Substitutions in a minibinder against a DUF1993 domain-containing protein

The target was a DUF1993 domain-containing protein from Pseudomonadota.

Target sequence: MSTTVTYYQLAVTGNLRVLDNLAHLLDKATAHATANKIEERALLDARLFPDMFPLVRQIRMVCDMSRNHAAWLTGKEAPQFGDTETSFADFKTRIANSIAYLQTFQDSDFAASAEREVRLPWSPDKAYRGEVFLLQHSIPNLYFHLTTAYNILRHNGVPVGKADFLGAIG

Starting binder sequence: MAFTDEQILVAQIAAFRRFREEHPEDMGPELQAALDELEEAYRNGTRLDKEVIDLAEDVFERYELSLV

This is the structural model for those sequences.
């Protein structure tokens, strides 16, 4: 019996959990907007500061990174979606499609991931071992944007807390 | 909180310039072109700023970077 944490668990199971938690945050944002007659666009365009991405881009990045990072660790190319969302319901669709893509992976897809060469678009002359990419770029970057999305919602009065961000444990 | 397009543009220009100074090895032609477009839009007025802001943010989004 194994007690080892696997690349599949970190890149697929972990990203699926992030997407489920994001969907939950958006459900609370939807309920809040409806109850208080807030236009969803006002929340989607909100930023913590002028040079920080608005909520609409924070949500999109969480979805897209979750797919892309699993694909890159396995030598695949993830489907790319258009940037067309104007509502939280539209983003629920992007989340569902991202979940569906992640569910196509199997543990065996990650057999070579630790040593796989991953190249980042902004540094095409650099390559990272898959382990370095996962632990030092993928996971922290995904949470950076999920946390920022959470903070934009909370800063604007959406009644979310740490439990909503973390989701149920186990 | 709502910010005007000009507030966003000015802040993005400052952030791009700071990135170039602190991480010159990562400031490639595409990022430099985005900064050039932001600076030109600022000189020409705010109506063009939203499209240029969107294009500059698209570059950082594709590269999974945020200036801040």
């Amino acid at each position: 019996m194994s007690t080892t944490v696997t690349y599949y668990q970190l890149a697929v199971t972990g990203n699926l959990r992030v997407l489920d938690n994001l969907a939950h945050l958006l459900d609370k944002a939807t309920a809040h907007a409806t109850a208080n007659k807030i236009e969803e666009r006002a929340l989607l365009d909100a930023r913590l500061f002028p040079d920080m991405f608005p909520l609409v881009r924070q949500i999109r990045m969480v979805c897209d990174m979750s797919r892309n990072h699993a694909a890159w660790l396995t030598g695949k190319e993830a489907p790319q979606f258009g940037d067309t969302e104007t509502s939280f319901a539209d983003f629920k669709t992007r989340i569902a499609n991202s979940i569906a893509y992640l569910q196509t992976f199997q543990d065996s897809d990650f057999a070579a991931s630790a040593e796989r060469e991953v190249r980042l678009p902004w540094s095409p002359d650099k390559a990272y071992r898959g382990e370095v990419f996962l632990l030092q770029h993928s996971i922290p970057n995904l949470y950076f944007h999920l946390t920022t999305a959470y903070n934009i919602l909370r800063h604007n009065g959406v009644p979310v807390g740490k439990a909503d961000f973390l989701g149920a444990i186990g | 909180m709502a910010f005007t397009d000009e507030q966003i543009l000015v802040a993005q220009i400052a952030a791009f310039r700071r990135f170039r100074e602190e991480h010159p090895e990562d400031m490639g032609p595409e990022l430099q072109a985005a900064l050039d477009e932001l600076e030109e839009a600022y000189r020409n007025g705010t109506r063009l700023d939203k499209e240029v802001i969107d294009l500059a943010e698209d570059v950082f989004e594709r590269y999974e970077l945020s200036l801040v």

All structures and binding effects described here were computed with a model rather than measured.

The starting design served as the template, the design that a variant was built on and compared with. L65M changed binder Leu65, a loop residue that rested against target Trp122. I'd call it neutral for predicted binding, and the template stayed. Methionine only grazed target His137, and binder Asp54 lost its salt bridge to target Arg57, so neither that bridge nor the leucine's packing seemed essential.

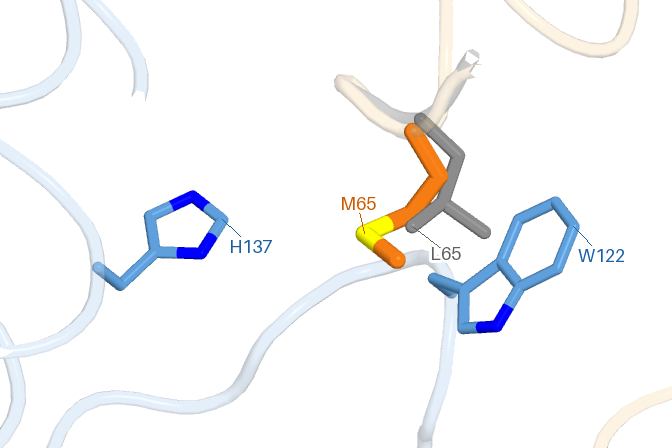
L65M with target Trp122 and His137, showing the old side chain in gray, the new one in orange and target residues in blue. In every panel, a dashed line is a polar contact in that particular model; the description keeps to bonds found in a majority of the models.

I8D replaced Ile8 in the binder's first helix, which packed against target Arg47 and Pro50. Following this substitution, the modelled complex was far less stable. The variant could not be placed on the target with confidence. Aspartate might seem a natural partner for arginine, but this spot probably needed nonpolar contact with the proline ring and the arginine's carbon chain.

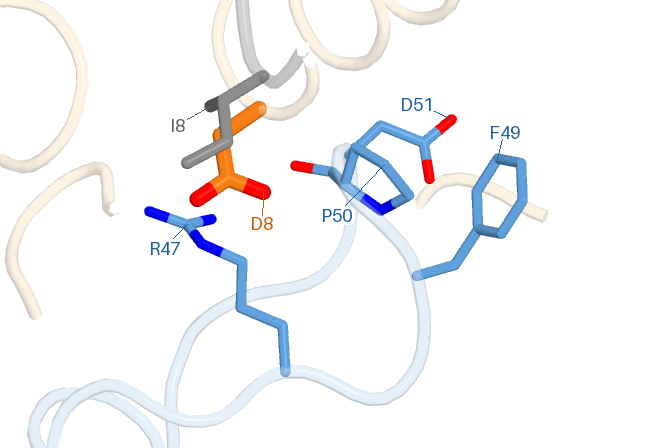
I8D laid onto the template's pose, with target Arg47, Phe49, Pro50 and Asp51.

E64V changed binder Glu64, a loop residue that lay against target Met61, Met65, His69, Trp72 and Trp122. It also hydrogen-bonded to target His69 and His137, with a backbone hydrogen bond to Asn141. Predicted affinity went down. Valine found no lasting partner, and two salt bridges disappeared, from binder Asp54 to target Arg57 and from binder Glu61 to target Arg60. A short, nonpolar side chain probably lacked the necessary reach and hydrogen bonding.

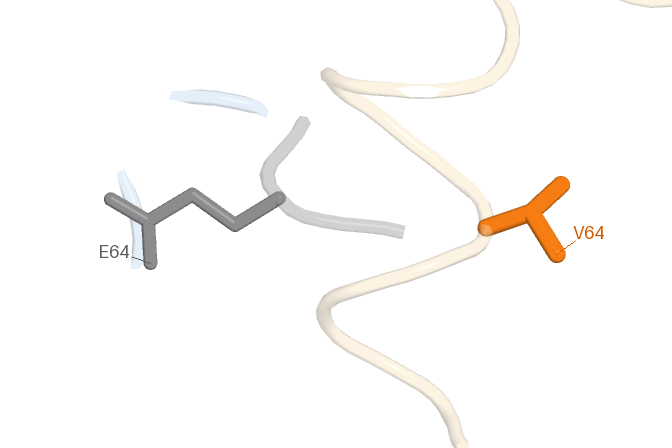
E64V with the old binder laid onto the new pose, and no target residue near enough to draw.

I8V shortened binder Ile8 by one carbon where it met target Arg47 and Pro50. Per the model, this probably left recognition of the target intact, and the template was unchanged. Valine kept both contacts, although binder Val68 came away from target Met52. Nonpolar character apparently mattered more here than exact size.

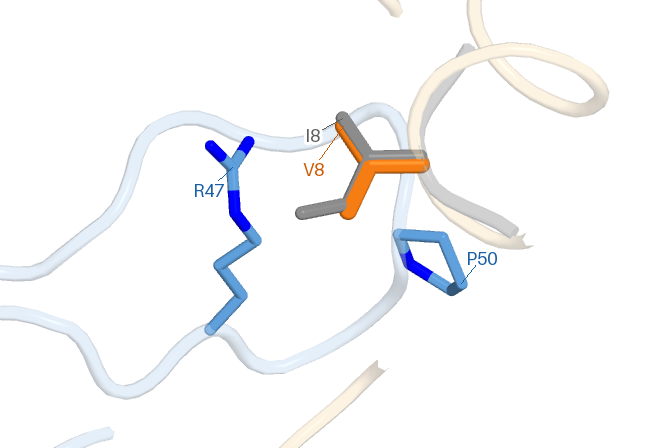
I8V with target Arg47 and Pro50.

E64I put isoleucine in place of binder Glu64, with its hydrogen bonds to target His69 and His137. I'd call it a loser for predicted binding. Isoleucine made no consistent contact, the binder shifted, and the same two salt bridges were lost as with valine. A new backbone hydrogen bond between binder Arg62 and target Trp122 did not compensate. Extra nonpolar bulk seemed a poor replacement for a polar tip.

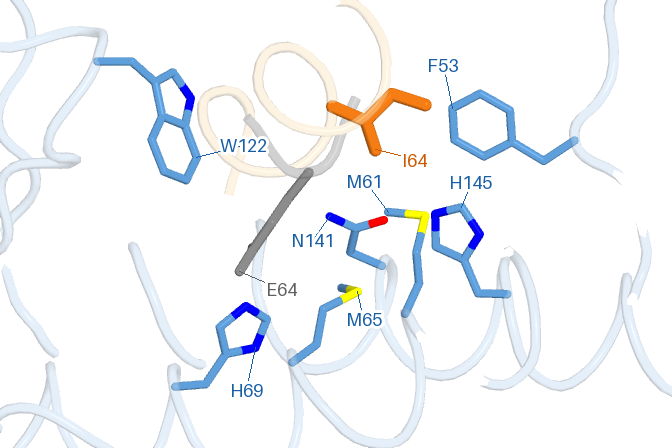
E64I with nearby target residues, including Met61, Met65, His69 and Trp122.

F3L changed Phe3 in the binder's N-terminal loop, which lay across target Arg47, Phe49 and Pro50. The complex that followed was predicted to be less stable. Leucine still touched target Arg47 and Pro50 but missed Phe49, suggesting that the larger aromatic ring was needed to cover this stretch of target loop.

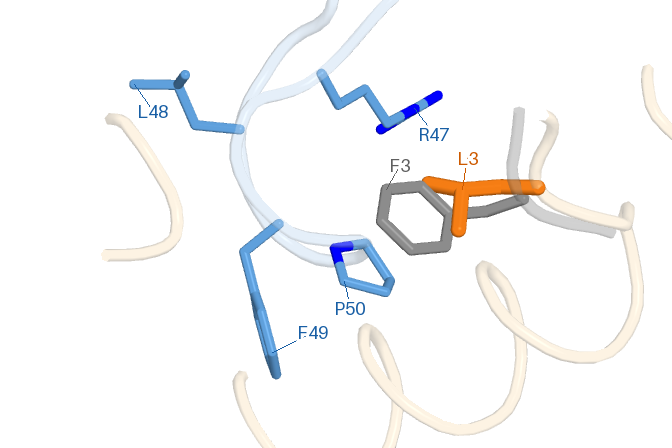
F3L with target Arg47, Leu48, Phe49 and Pro50.

L65R put a positive charge at binder Leu65, next to target Trp122. Predicted affinity fell. Arginine packed against that tryptophan and added a backbone hydrogen bond to it. However, binder Asp54 and Glu61 lost their salt bridges to target Arg57 and Arg60, respectively, and binder Glu64 stopped packing against target His69. These wider losses may have outweighed the local gain.

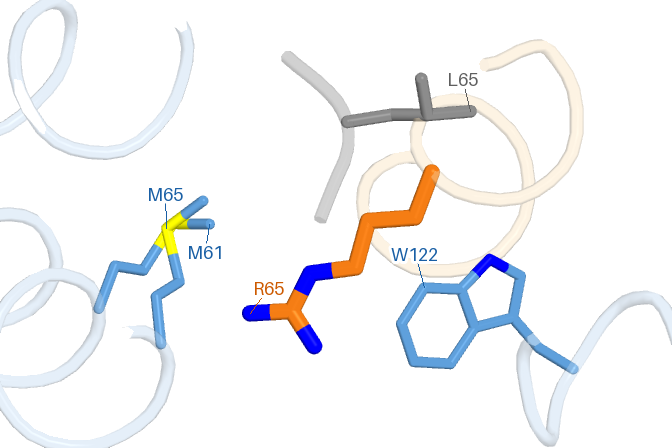
L65R with target Met61, Met65 and Trp122.

E57R reversed the charge of Glu57 in the binder's third helix, which formed salt bridges with target Arg47 and Arg57 and packed against target Phe53 and Arg57. Per the model, this probably impaired recognition severely. The new arginine held no stable contact, and binder Asp54 and Asp58 also let go of target Arg57. Repulsion from the two target arginines was the likely cause.

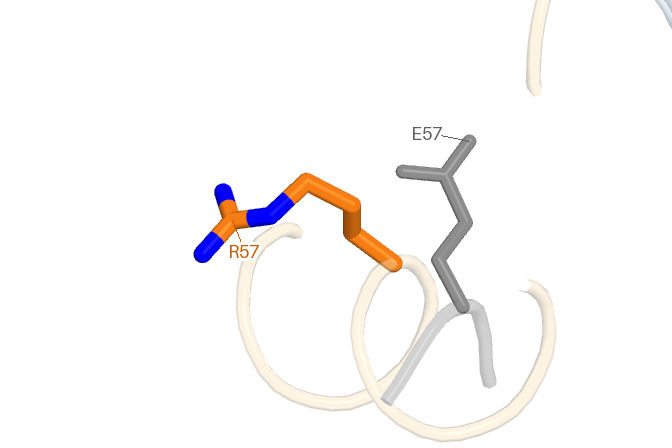
E57R with the old binder laid onto the new pose, and no target residue near enough to draw.

E57W placed a large aromatic ring at binder Glu57, the partner of target Arg47 and Arg57. I'd count it a loser for modelled binding. Tryptophan lay against target Asp51, Phe53 and Arg57, but both salt bridges were gone, and binder Ala15 lost touch with target Asp51. Packing apparently could not stand in for charge.

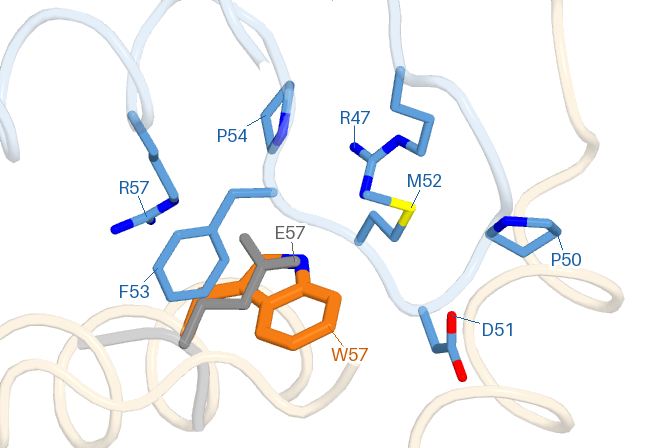
E57W with nearby target residues, including Arg47, Asp51, Phe53 and Arg57.

E57N exchanged the same doubly bridged binder glutamate for a shorter, neutral amide. Following it, the computed complex was less stable. Asparagine preserved the packing against target Phe53 and Arg57, and nothing was lost elsewhere, which pointed fairly directly to the missing salt bridges.

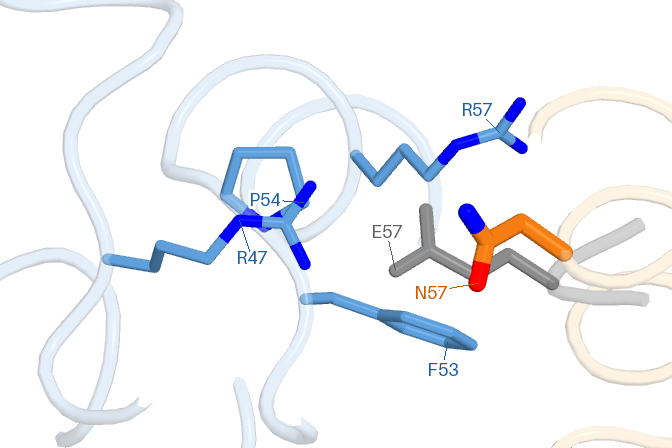
E57N with target Arg47, Phe53, Pro54 and Arg57.

E57H set histidine where binder Glu57 paired with the two target arginines. Predicted affinity dropped. Histidine hydrogen-bonded to both and kept the packing, but binder Asp54 lost its backbone hydrogen bond to target Arg57, and binder Glu61 its bridge to target Arg60. Reaching the same partners seemed insufficient without a negative charge.

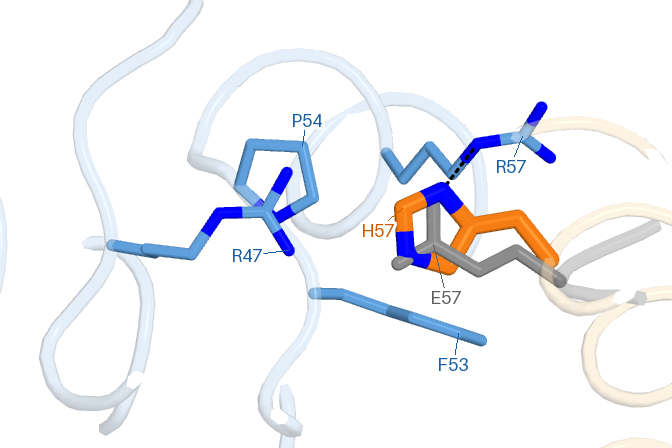
E57H with target Arg47, Phe53, Pro54 and Arg57.

Q12E changed Gln12 in the binder's first helix, which only brushed target Asp51. Per the model, it probably enhanced recognition of the target, and this variant became the template. Glutamate formed a salt bridge with target Arg47 and settled against Asp51. Because glutamine and glutamate have nearly the same shape, the gain likely came from the charge, despite the acidic neighbor.

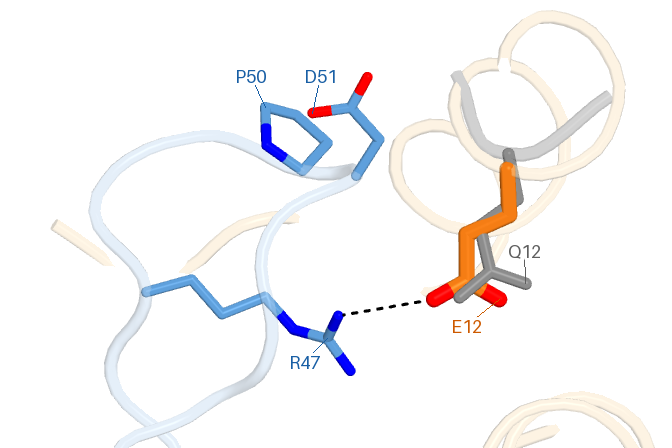
Q12E with target Arg47, Pro50 and Asp51.

D58N removed the charge from Asp58 in the binder's third helix, which bridged to target Arg57 but also sat near the like-charged target Asp83. I'd call it neutral for predicted binding, and it was not carried forward. Asparagine hydrogen-bonded to target Arg57 instead. Weaker attraction and relief from repulsion may have roughly cancelled.

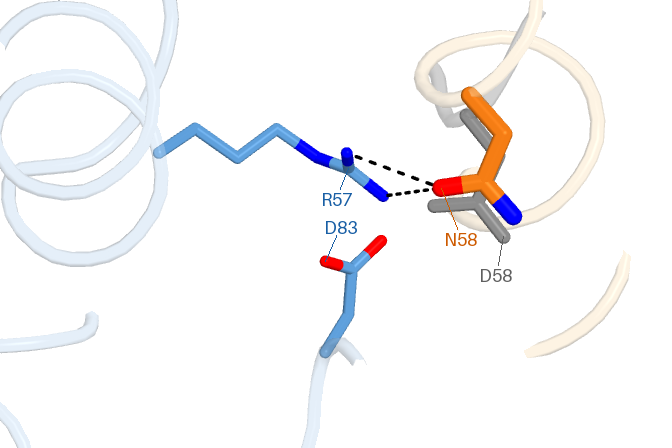
D58N with target Arg57 and Asp83.

R62K changed Arg62 in the binder's third helix, which had only glancing contact with target Trp122. Afterward, the modelled complex was about equally stable, so arginine stayed. Lysine skimmed the same tryptophan, as might be expected when one long, positive side chain replaces another at the margin of an interface.

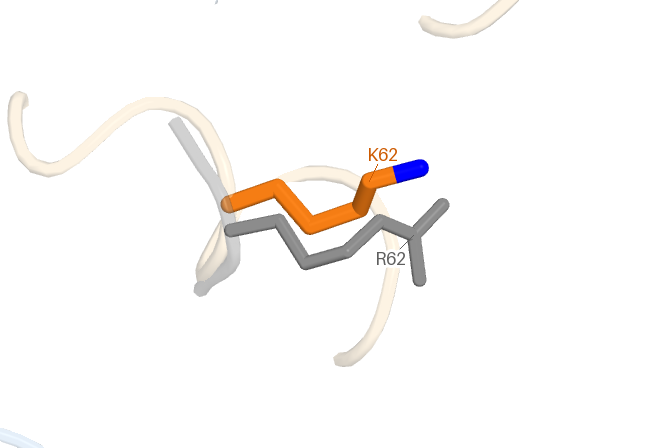
R62K, with no target residue near enough to draw.

F60L reduced Phe60 in the binder's third helix, which packed against target Phe53. Predicted affinity went up, and this variant, which also carried Q12E, became the template. Leucine kept the contact with target Phe53 while the surroundings rearranged. Binder Asp26 and Tyr63 gained packing against target Trp122 and Pro121, respectively, and binder Glu64 gained a hydrogen bond to target Asn68. Binder Ala15, Glu61 and Glu64 gave up packing against target Asp51, Phe53 and His69, in that order. The smaller side chain may have let the binder seat better, though these exchanges did not clearly explain the gain.

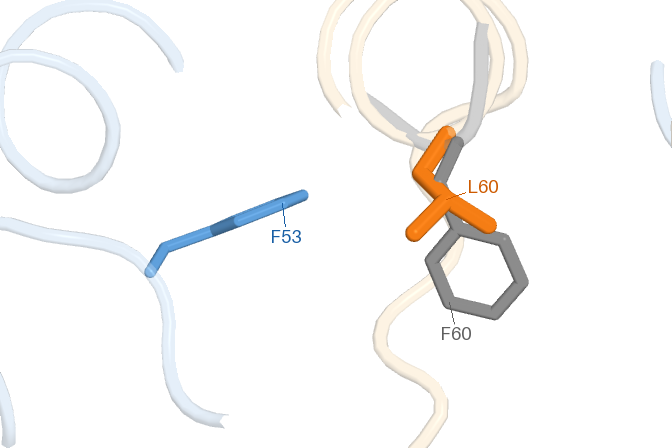
F60L with target Phe53.

E57Y put tyrosine at binder Glu57, which still bridged target Arg47 and Arg57. Per the model, recognition was probably impaired. Tyrosine hydrogen-bonded to target Arg47 and packed against Phe53 and Arg57, but both salt bridges vanished, as did the one from binder Glu12 to target Arg47. Binder Phe3 and Asp54 also lost contacts. Once again, the site appeared to need an acid.

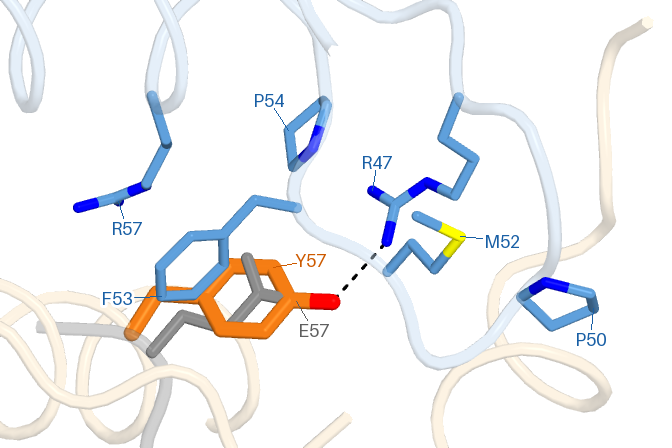
E57Y with nearby target residues, including Arg47, Phe53 and Arg57.

E64Q neutralized binder Glu64, which in this template packed against target Met65 and Trp72 and hydrogen-bonded to target Asn68 and His69. I'd call it neutral for modelled binding, and glutamate was retained. Glutamine kept only the contacts with target Met65 and Asn68, and binder Glu61 came off target Met61. Taken with the valine and isoleucine variants, this suggested that length and polarity mattered here more than charge.

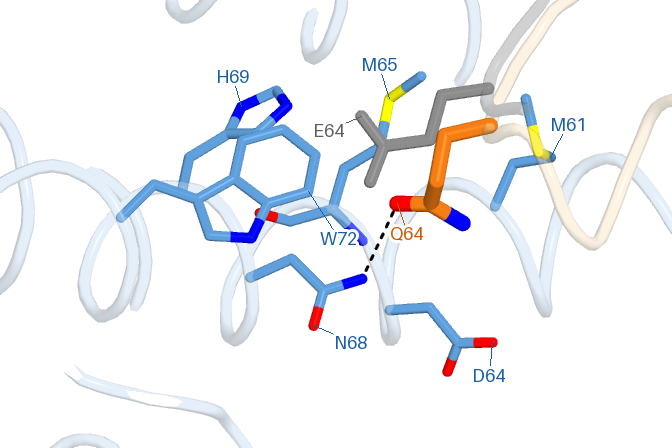
E64Q with nearby target residues, including Met65, Asn68, His69 and Trp72.

E64P introduced proline at binder Glu64, the hydrogen-bonding partner of target Asn68 and His69. Following this substitution, the predicted complex was much less stable. Proline touched only target Trp122. Binder Ala15 and Glu61 regained some packing, but binder Phe3 left target Leu48 and binder Asp26 stopped packing against target Trp122. Proline has no polar tip and restricts the backbone, and both features probably hurt.

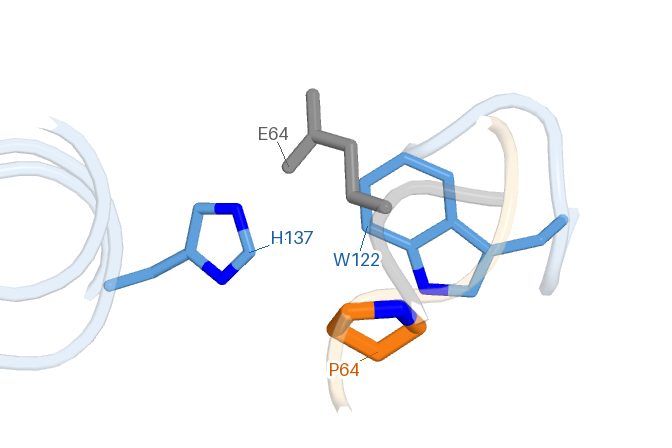
E64P with the old binder laid onto the new pose, showing target Trp122 and His137.

R43A trimmed Arg43 in the binder's second helix, which had no persistent contact with the target. Predicted affinity stayed about the same, and the template was kept. Alanine made no lasting contact either, so this position probably contributed little to the interface.

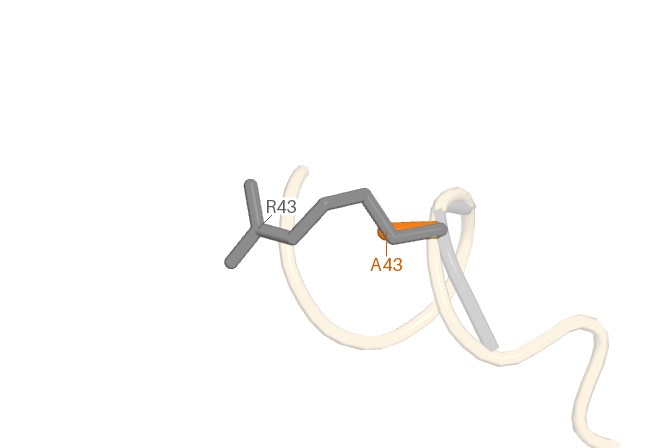
R43A, with no target residue near enough to draw.

The best design overall carried Q12E and F60L. Its predicted binding was far better than that of the starting design, and its interface was modelled with confidence.

Final binder sequence: MAFTDEQILVAEIAAFRRFREEHPEDMGPELQAALDELEEAYRNGTRLDKEVIDLAEDVLERYELSLV

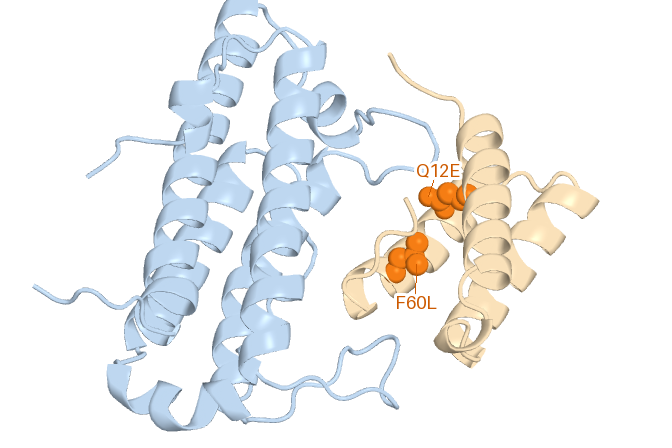
The whole final complex, with the target in pale blue, the binder in pale orange and side chains that differ from the start as orange spheres.

The predictions favored a binder that met the target's Arg47 and Arg57 with negative charge. Binder Glu57 paired with both and outperformed every replacement tried, while binder Glu12 added a second acid at target Arg47. Charge was dispensable at binder position 58, near target Asp83. Beside the arginines, the target loop from Arg47 to Pro50 favored nonpolar cover, with phenylalanine at binder position 3 and isoleucine or valine at position 8. Against target Phe53, leucine was preferred to phenylalanine at binder position 60.

Near target Asn68 and His69, the predictions favored a long polar side chain at binder position 64, either glutamate or glutamine. Binder position 65 accepted leucine or methionine, and positions 43 and 62 tolerated the substitutions tried. The changes to avoid in the binder were above all aspartate at 8, arginine at 57 and proline at 64, followed by uncharged residues at 57, valine or isoleucine at 64, leucine at 3 and arginine at 65.